The starting design is a 63-residue minibinder that lays two helices against a largely helical face of the manganese transport regulator from Bacillaceae. Its structures are computed, and every effect on binding described here comes from calculation rather than experiment.

Target sequence: MASPSEEKYLEEIYYAVLKNGYTSVTEMAISLNVSVSSVTKMVQKLSKEGYLYYKRYEKIRMTEKGLLKGETLAYNHQILEEFFHLIELDKDQIPQEVANIEYHISGNAVSKIRDFISKEKYEVN

Starting binder sequence: NEAEEALEKARKYASKYVETARKRAEVGDGDDDEEEAARLFALLKKYAQRFHKYSSLALELAQ

The binder's first helix sets Y17 against target V17, L18 and L67, and V18 against target Y53, T63 and E64. Its second helix runs past target E71 and Y75 toward R114. All mutations below are in the binder.

## S15D

Binder S15, in the first helix, hydrogen-bonds to target E64. What happens when it becomes aspartate?

By the model, binding becomes far less likely, and no reliable pose emerges. A negative charge beside target E64 probably turns attraction into repulsion.

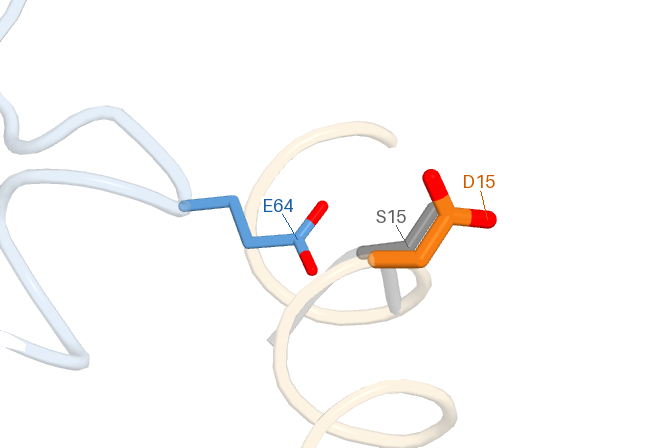
S15D beside target E64, with the old side chain in gray, the new one in orange and target residues in blue. In every panel, a dashed line is a polar contact in that particular model; a bond that most other predictions lack is treated as absent in the text.

## A48P + F51T

In the binder's second helix, A48 grazes target L18, while F51 rests against target Y14, L67, L68 and E71. How do proline and threonine fare here?

This variant is far less likely to bind, by the model, which cannot place it with confidence. Proline may disrupt the helix and threonine may leave a gap, but the two effects cannot be separated.

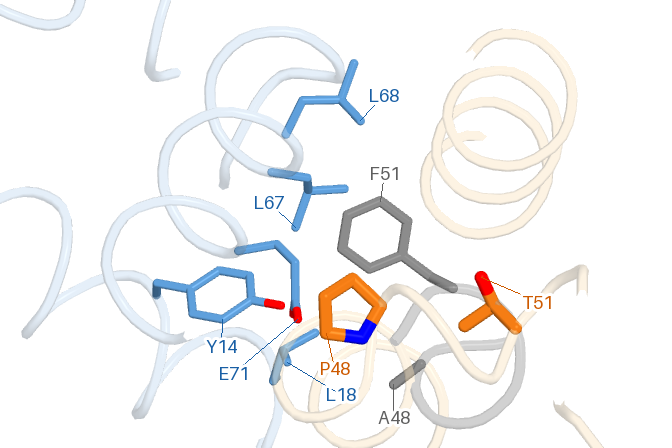
A48P + F51T laid onto the earlier pose, with target Y14, L18, L67, L68 and E71.

## F51Q

Can glutamine stand in for binder F51 against target Y14, L67, L68 and E71?

The model rates binding much less likely and finds no convincing pose. A flexible, polar amide is presumably a poor match for this mostly hydrophobic patch.

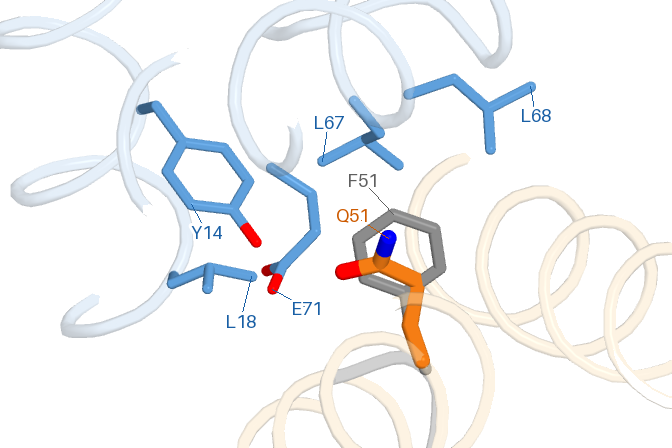
F51Q laid onto the earlier pose, with target Y14, L18, L67, L68 and E71.

## F51I

What if hydrophobic isoleucine replaces binder F51 on the same patch?

The predicted chance of binding drops sharply, leaving the placement uncertain. Hydrophobicity alone seems insufficient, perhaps because a short, branched side chain lacks the ring's reach.

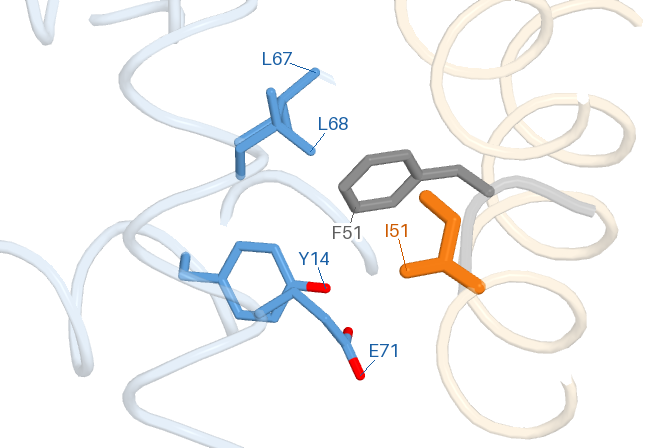
F51I laid onto the earlier pose, with target Y14, L67, L68 and E71.

## A62Q

Binder A62 sits in the tail after the second helix and has no lasting contact with the target. Does glutamine there make a difference?

It makes the design far more likely to bind, by the model, and A62Q becomes the running best. Binder Q62 brushes target S111 and R114, while binder Q63 loses its hydrogen bond to target D115. These small changes do not explain so large a gain.

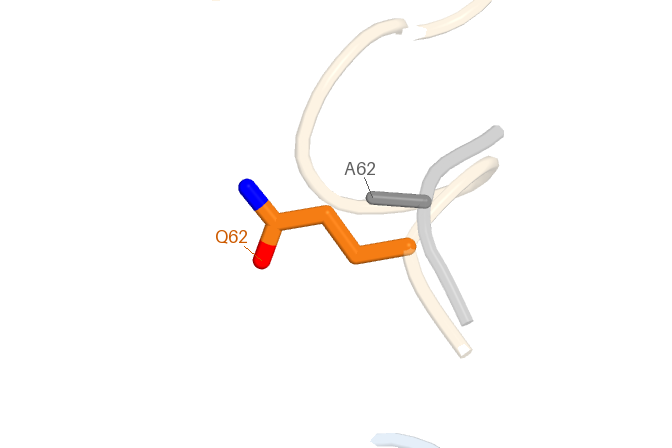
A62Q, with no target residue close enough to be drawn.

## R24L

In the running best, R24 of the first helix lies against target Y22 and hydrogen-bonds to the backbone of target N20. What does leucine do in its place?

The model finds the variant about as likely to bind, so the mutation is not kept. Binder L24 makes no stable contact, and the pose shifts. Binder Y17 trades its hydrogen bond to the backbone of target V17 for one to that of M62, and binder S15 releases target E64. The new contacts may offset the lost ones.

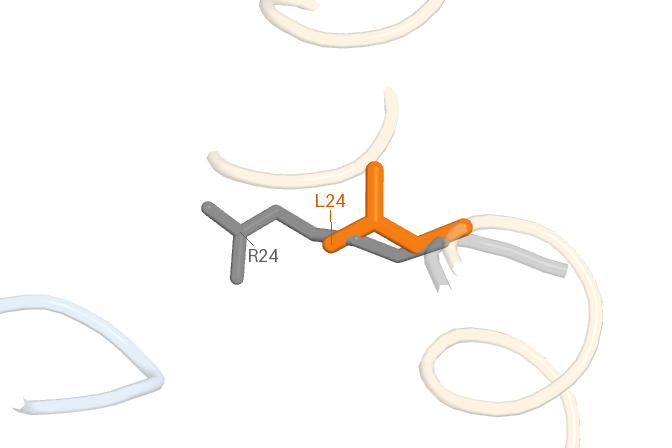
R24L, with the old binder laid onto the new pose and no target residue near enough to draw.

## L59N

Near the end of the second helix, binder L59 touches target E71, T72 and Y75, and makes a backbone hydrogen bond to target R114. How does asparagine compare?

This variant is less likely to bind, by the model. Binder N59 keeps the contacts with target Y75 and R114 but loses the other two, and binder E60 no longer rests on target Y75. Leucine's nonpolar surface probably fits this stretch of helix better.

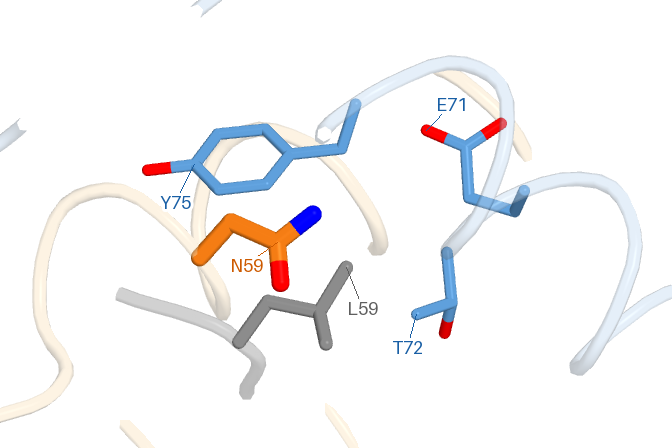
L59N with target E71, T72 and Y75.

## F41K

Binder F41, in the second helix, only skims target K19. What follows from putting lysine there?

Binding is predicted to be more likely, and the running best becomes F41K + A62Q. Binder K41 lightly touches target K19 and N20, which hardly accounts for the gain. A polar residue may suit this lightly covered position better than a hydrophobic ring.

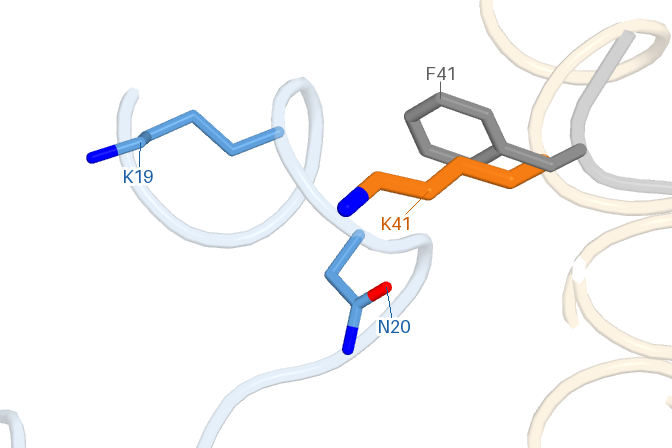
F41K with target K19 and N20.

## Y17H

Binder Y17 nestles against target V17, L18, G21 and L67 and hydrogen-bonds to the backbone of target V17. Can histidine fill that role?

By the model, the variant is far less likely to bind and has no dependable pose. The smaller, more polar ring probably cannot both cover the patch and reach the backbone.

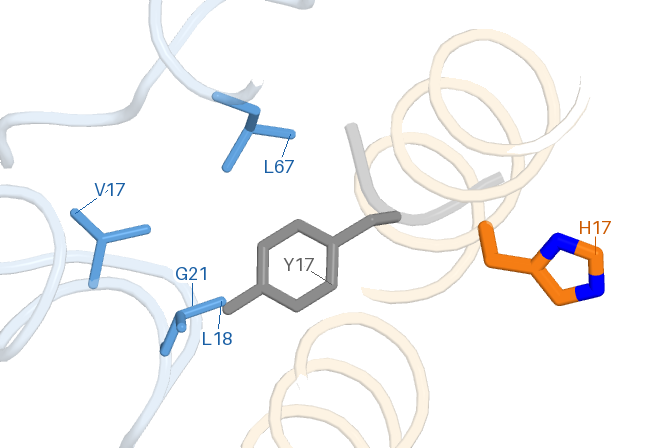
Y17H laid onto the earlier pose, with target V17, L18, G21 and L67.

## L59A

In the running best, L59 leans on target Y75 and has a backbone hydrogen bond to target R114. What comes of trimming it to alanine?

The modelled likelihood of binding falls steeply, with no trustworthy placement. Alanine can still make backbone hydrogen bonds, so lost side-chain packing is the likelier cause.

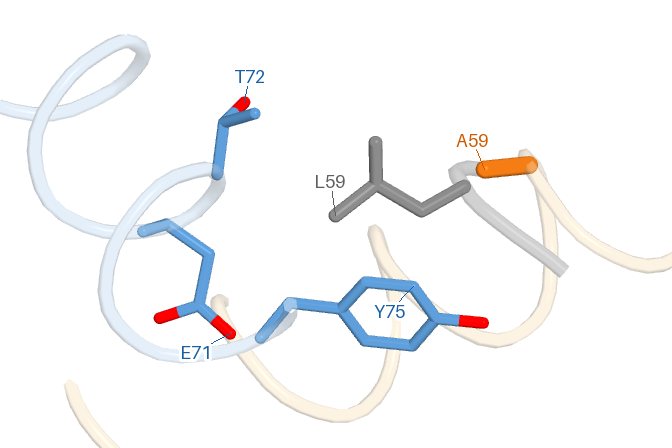
L59A laid onto the earlier pose, with target E71, T72 and Y75.

## R24Y + A25I

In the first helix, binder R24 contacts target Y22, and binder A25 makes a backbone hydrogen bond to target K59. What is the effect of tyrosine and isoleucine here?

Together they make binding far less likely, by the model, and the pose is unresolved. Their bulk may crowd the target's loops, though neither mutation can be blamed individually.

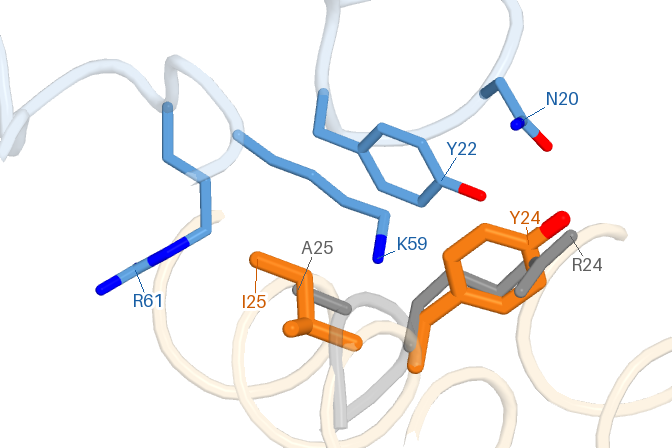
R24Y + A25I laid onto the earlier pose, with target N20, Y22, K59 and R61.

## L59W

How does the design respond when binder L59, against target Y75, grows into tryptophan?

The model judges it much less likely to bind. Binder W59 still touches target Y75, but the backbone hydrogen bonds from binder positions 59 and 60 to target R114 disappear. Binder E60 also loses its packing against target Y75, and binder S56 its hydrogen bond to target E71. The large ring seems to push its neighbors out of place.

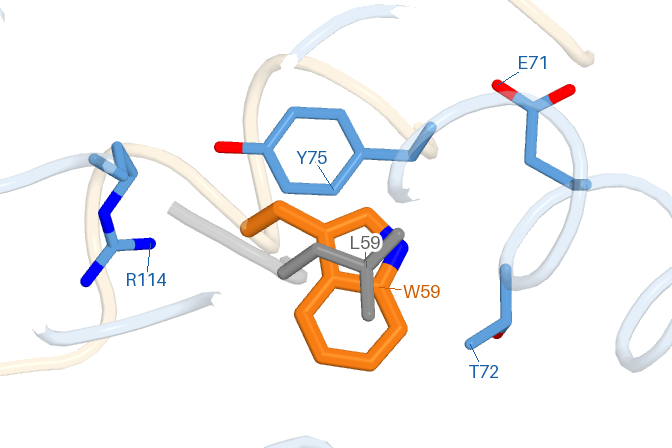
L59W with target E71, T72, Y75 and R114.

## F51L

Binder F51 still covers target Y14, L67, L68 and E71. Would leucine serve there?

Binding comes out far less likely in the model, and no clear pose is found. Together with the other substitutions here, this suggests that the patch needs a broad, flat aromatic ring.

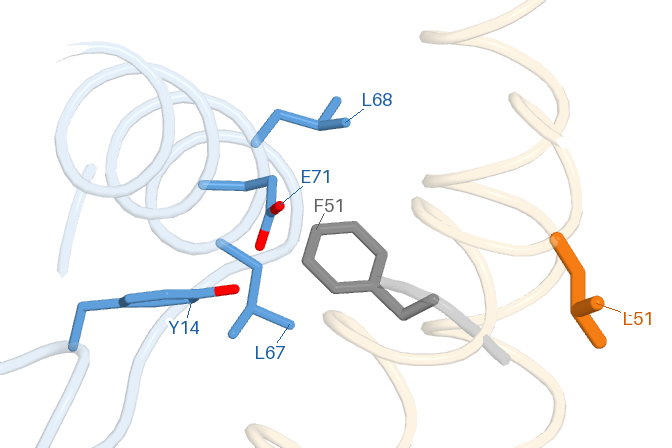
F51L laid onto the earlier pose, with target Y14, L67, L68 and E71.

## A21N

Binder A21, in the first helix, sits against target G21. What does asparagine bring?

It brings a large fall in the predicted chance of binding, with no secure pose. This close approach to a target loop probably leaves little room for a bigger, polar side chain.

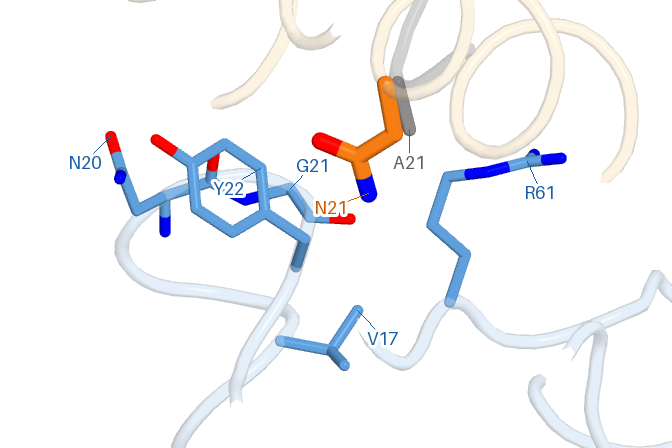
A21N laid onto the earlier pose, with target V17, N20, G21, Y22 and R61.

## K41D + E60R

Binder K41 brushes target K19 and N20. At the end of the same helix, binder E60 touches and hydrogen-bonds to target Y75, and forms a salt bridge and a backbone hydrogen bond with target R114. What happens when both charges are reversed?

The variant is more likely to bind, by the model, and becomes the running best. Binder D41 meets target Y22, while binder R60 forms a salt bridge with target E82 and keeps the backbone bond to target R114. The pose shifts: binder Y17 hydrogen-bonds to the backbone of target M62 instead of V17, binder A21 reaches target Y53, and binder S15 loses its bond to target E64. The new salt bridge may help, but neither mutation is tested alone.

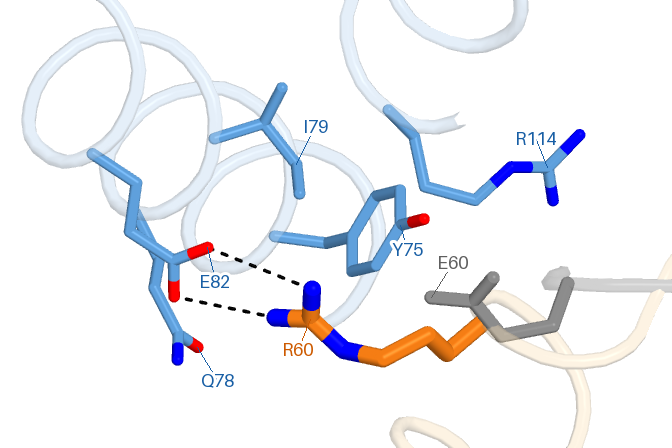
E60R with target Y75, Q78, I79, E82 and R114.

## Y17L + K45R

Binder Y17 now lies against target V17, M62 and L67 and hydrogen-bonds to the backbones of target G21 and M62. In the second helix, binder K45 touches target K19 and N20. How do leucine and arginine fare in their places?

The model makes this pair far less likely to bind and offers no reliable pose. Losing tyrosine's ring and hydroxyl is a plausible cause, consistent with Y17H, although K45R may contribute.

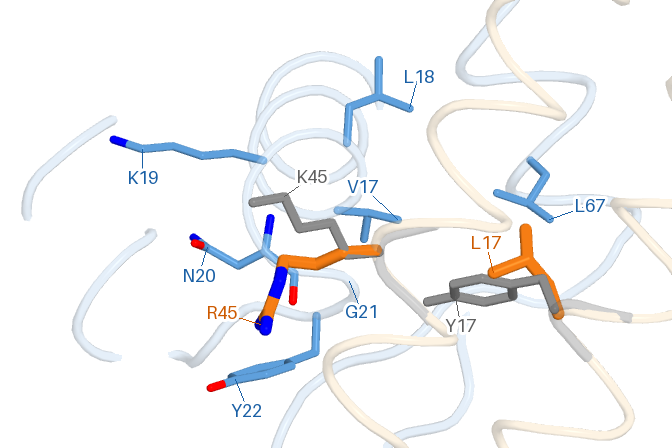
Y17L + K45R laid onto the earlier pose, with target V17, L18, K19, N20, G21, Y22 and L67.

## What this target wants

The best design overall is F41D + E60R + A62Q, which by the model is far more likely to bind than the start and has a confidently predicted interface.

Final binder sequence: NEAEEALEKARKYASKYVETARKRAEVGDGDDDEEEAARLDALLKKYAQRFHKYSSLALRLQQ

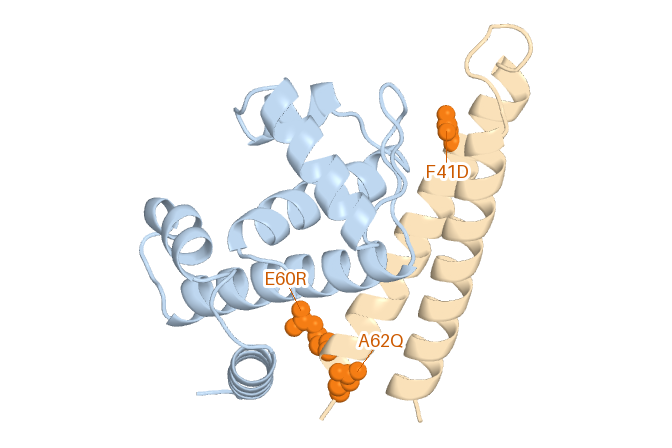
The final complex, with the target in pale blue, the binder in pale orange and the side chains of F41D + E60R + A62Q as orange spheres.

The predictions favor two aromatic anchors on the binder. F51 covers target Y14, L67, L68 and E71, while Y17 combines hydrophobic packing with hydrogen bonds to the target's backbone. They also favor a small residue at binder position 21 and a medium-sized hydrophobic one, leucine, at 59 against target Y75.

Toward the edges, the predictions favor polar binder residues: glutamine at 62, and aspartate at 41 together with arginine at 60, the latter facing target E82. They argue against smaller or nonaromatic replacements for the anchors, a negative charge at binder position 15 beside target E64, and a much smaller, bulkier or polar residue at binder position 59.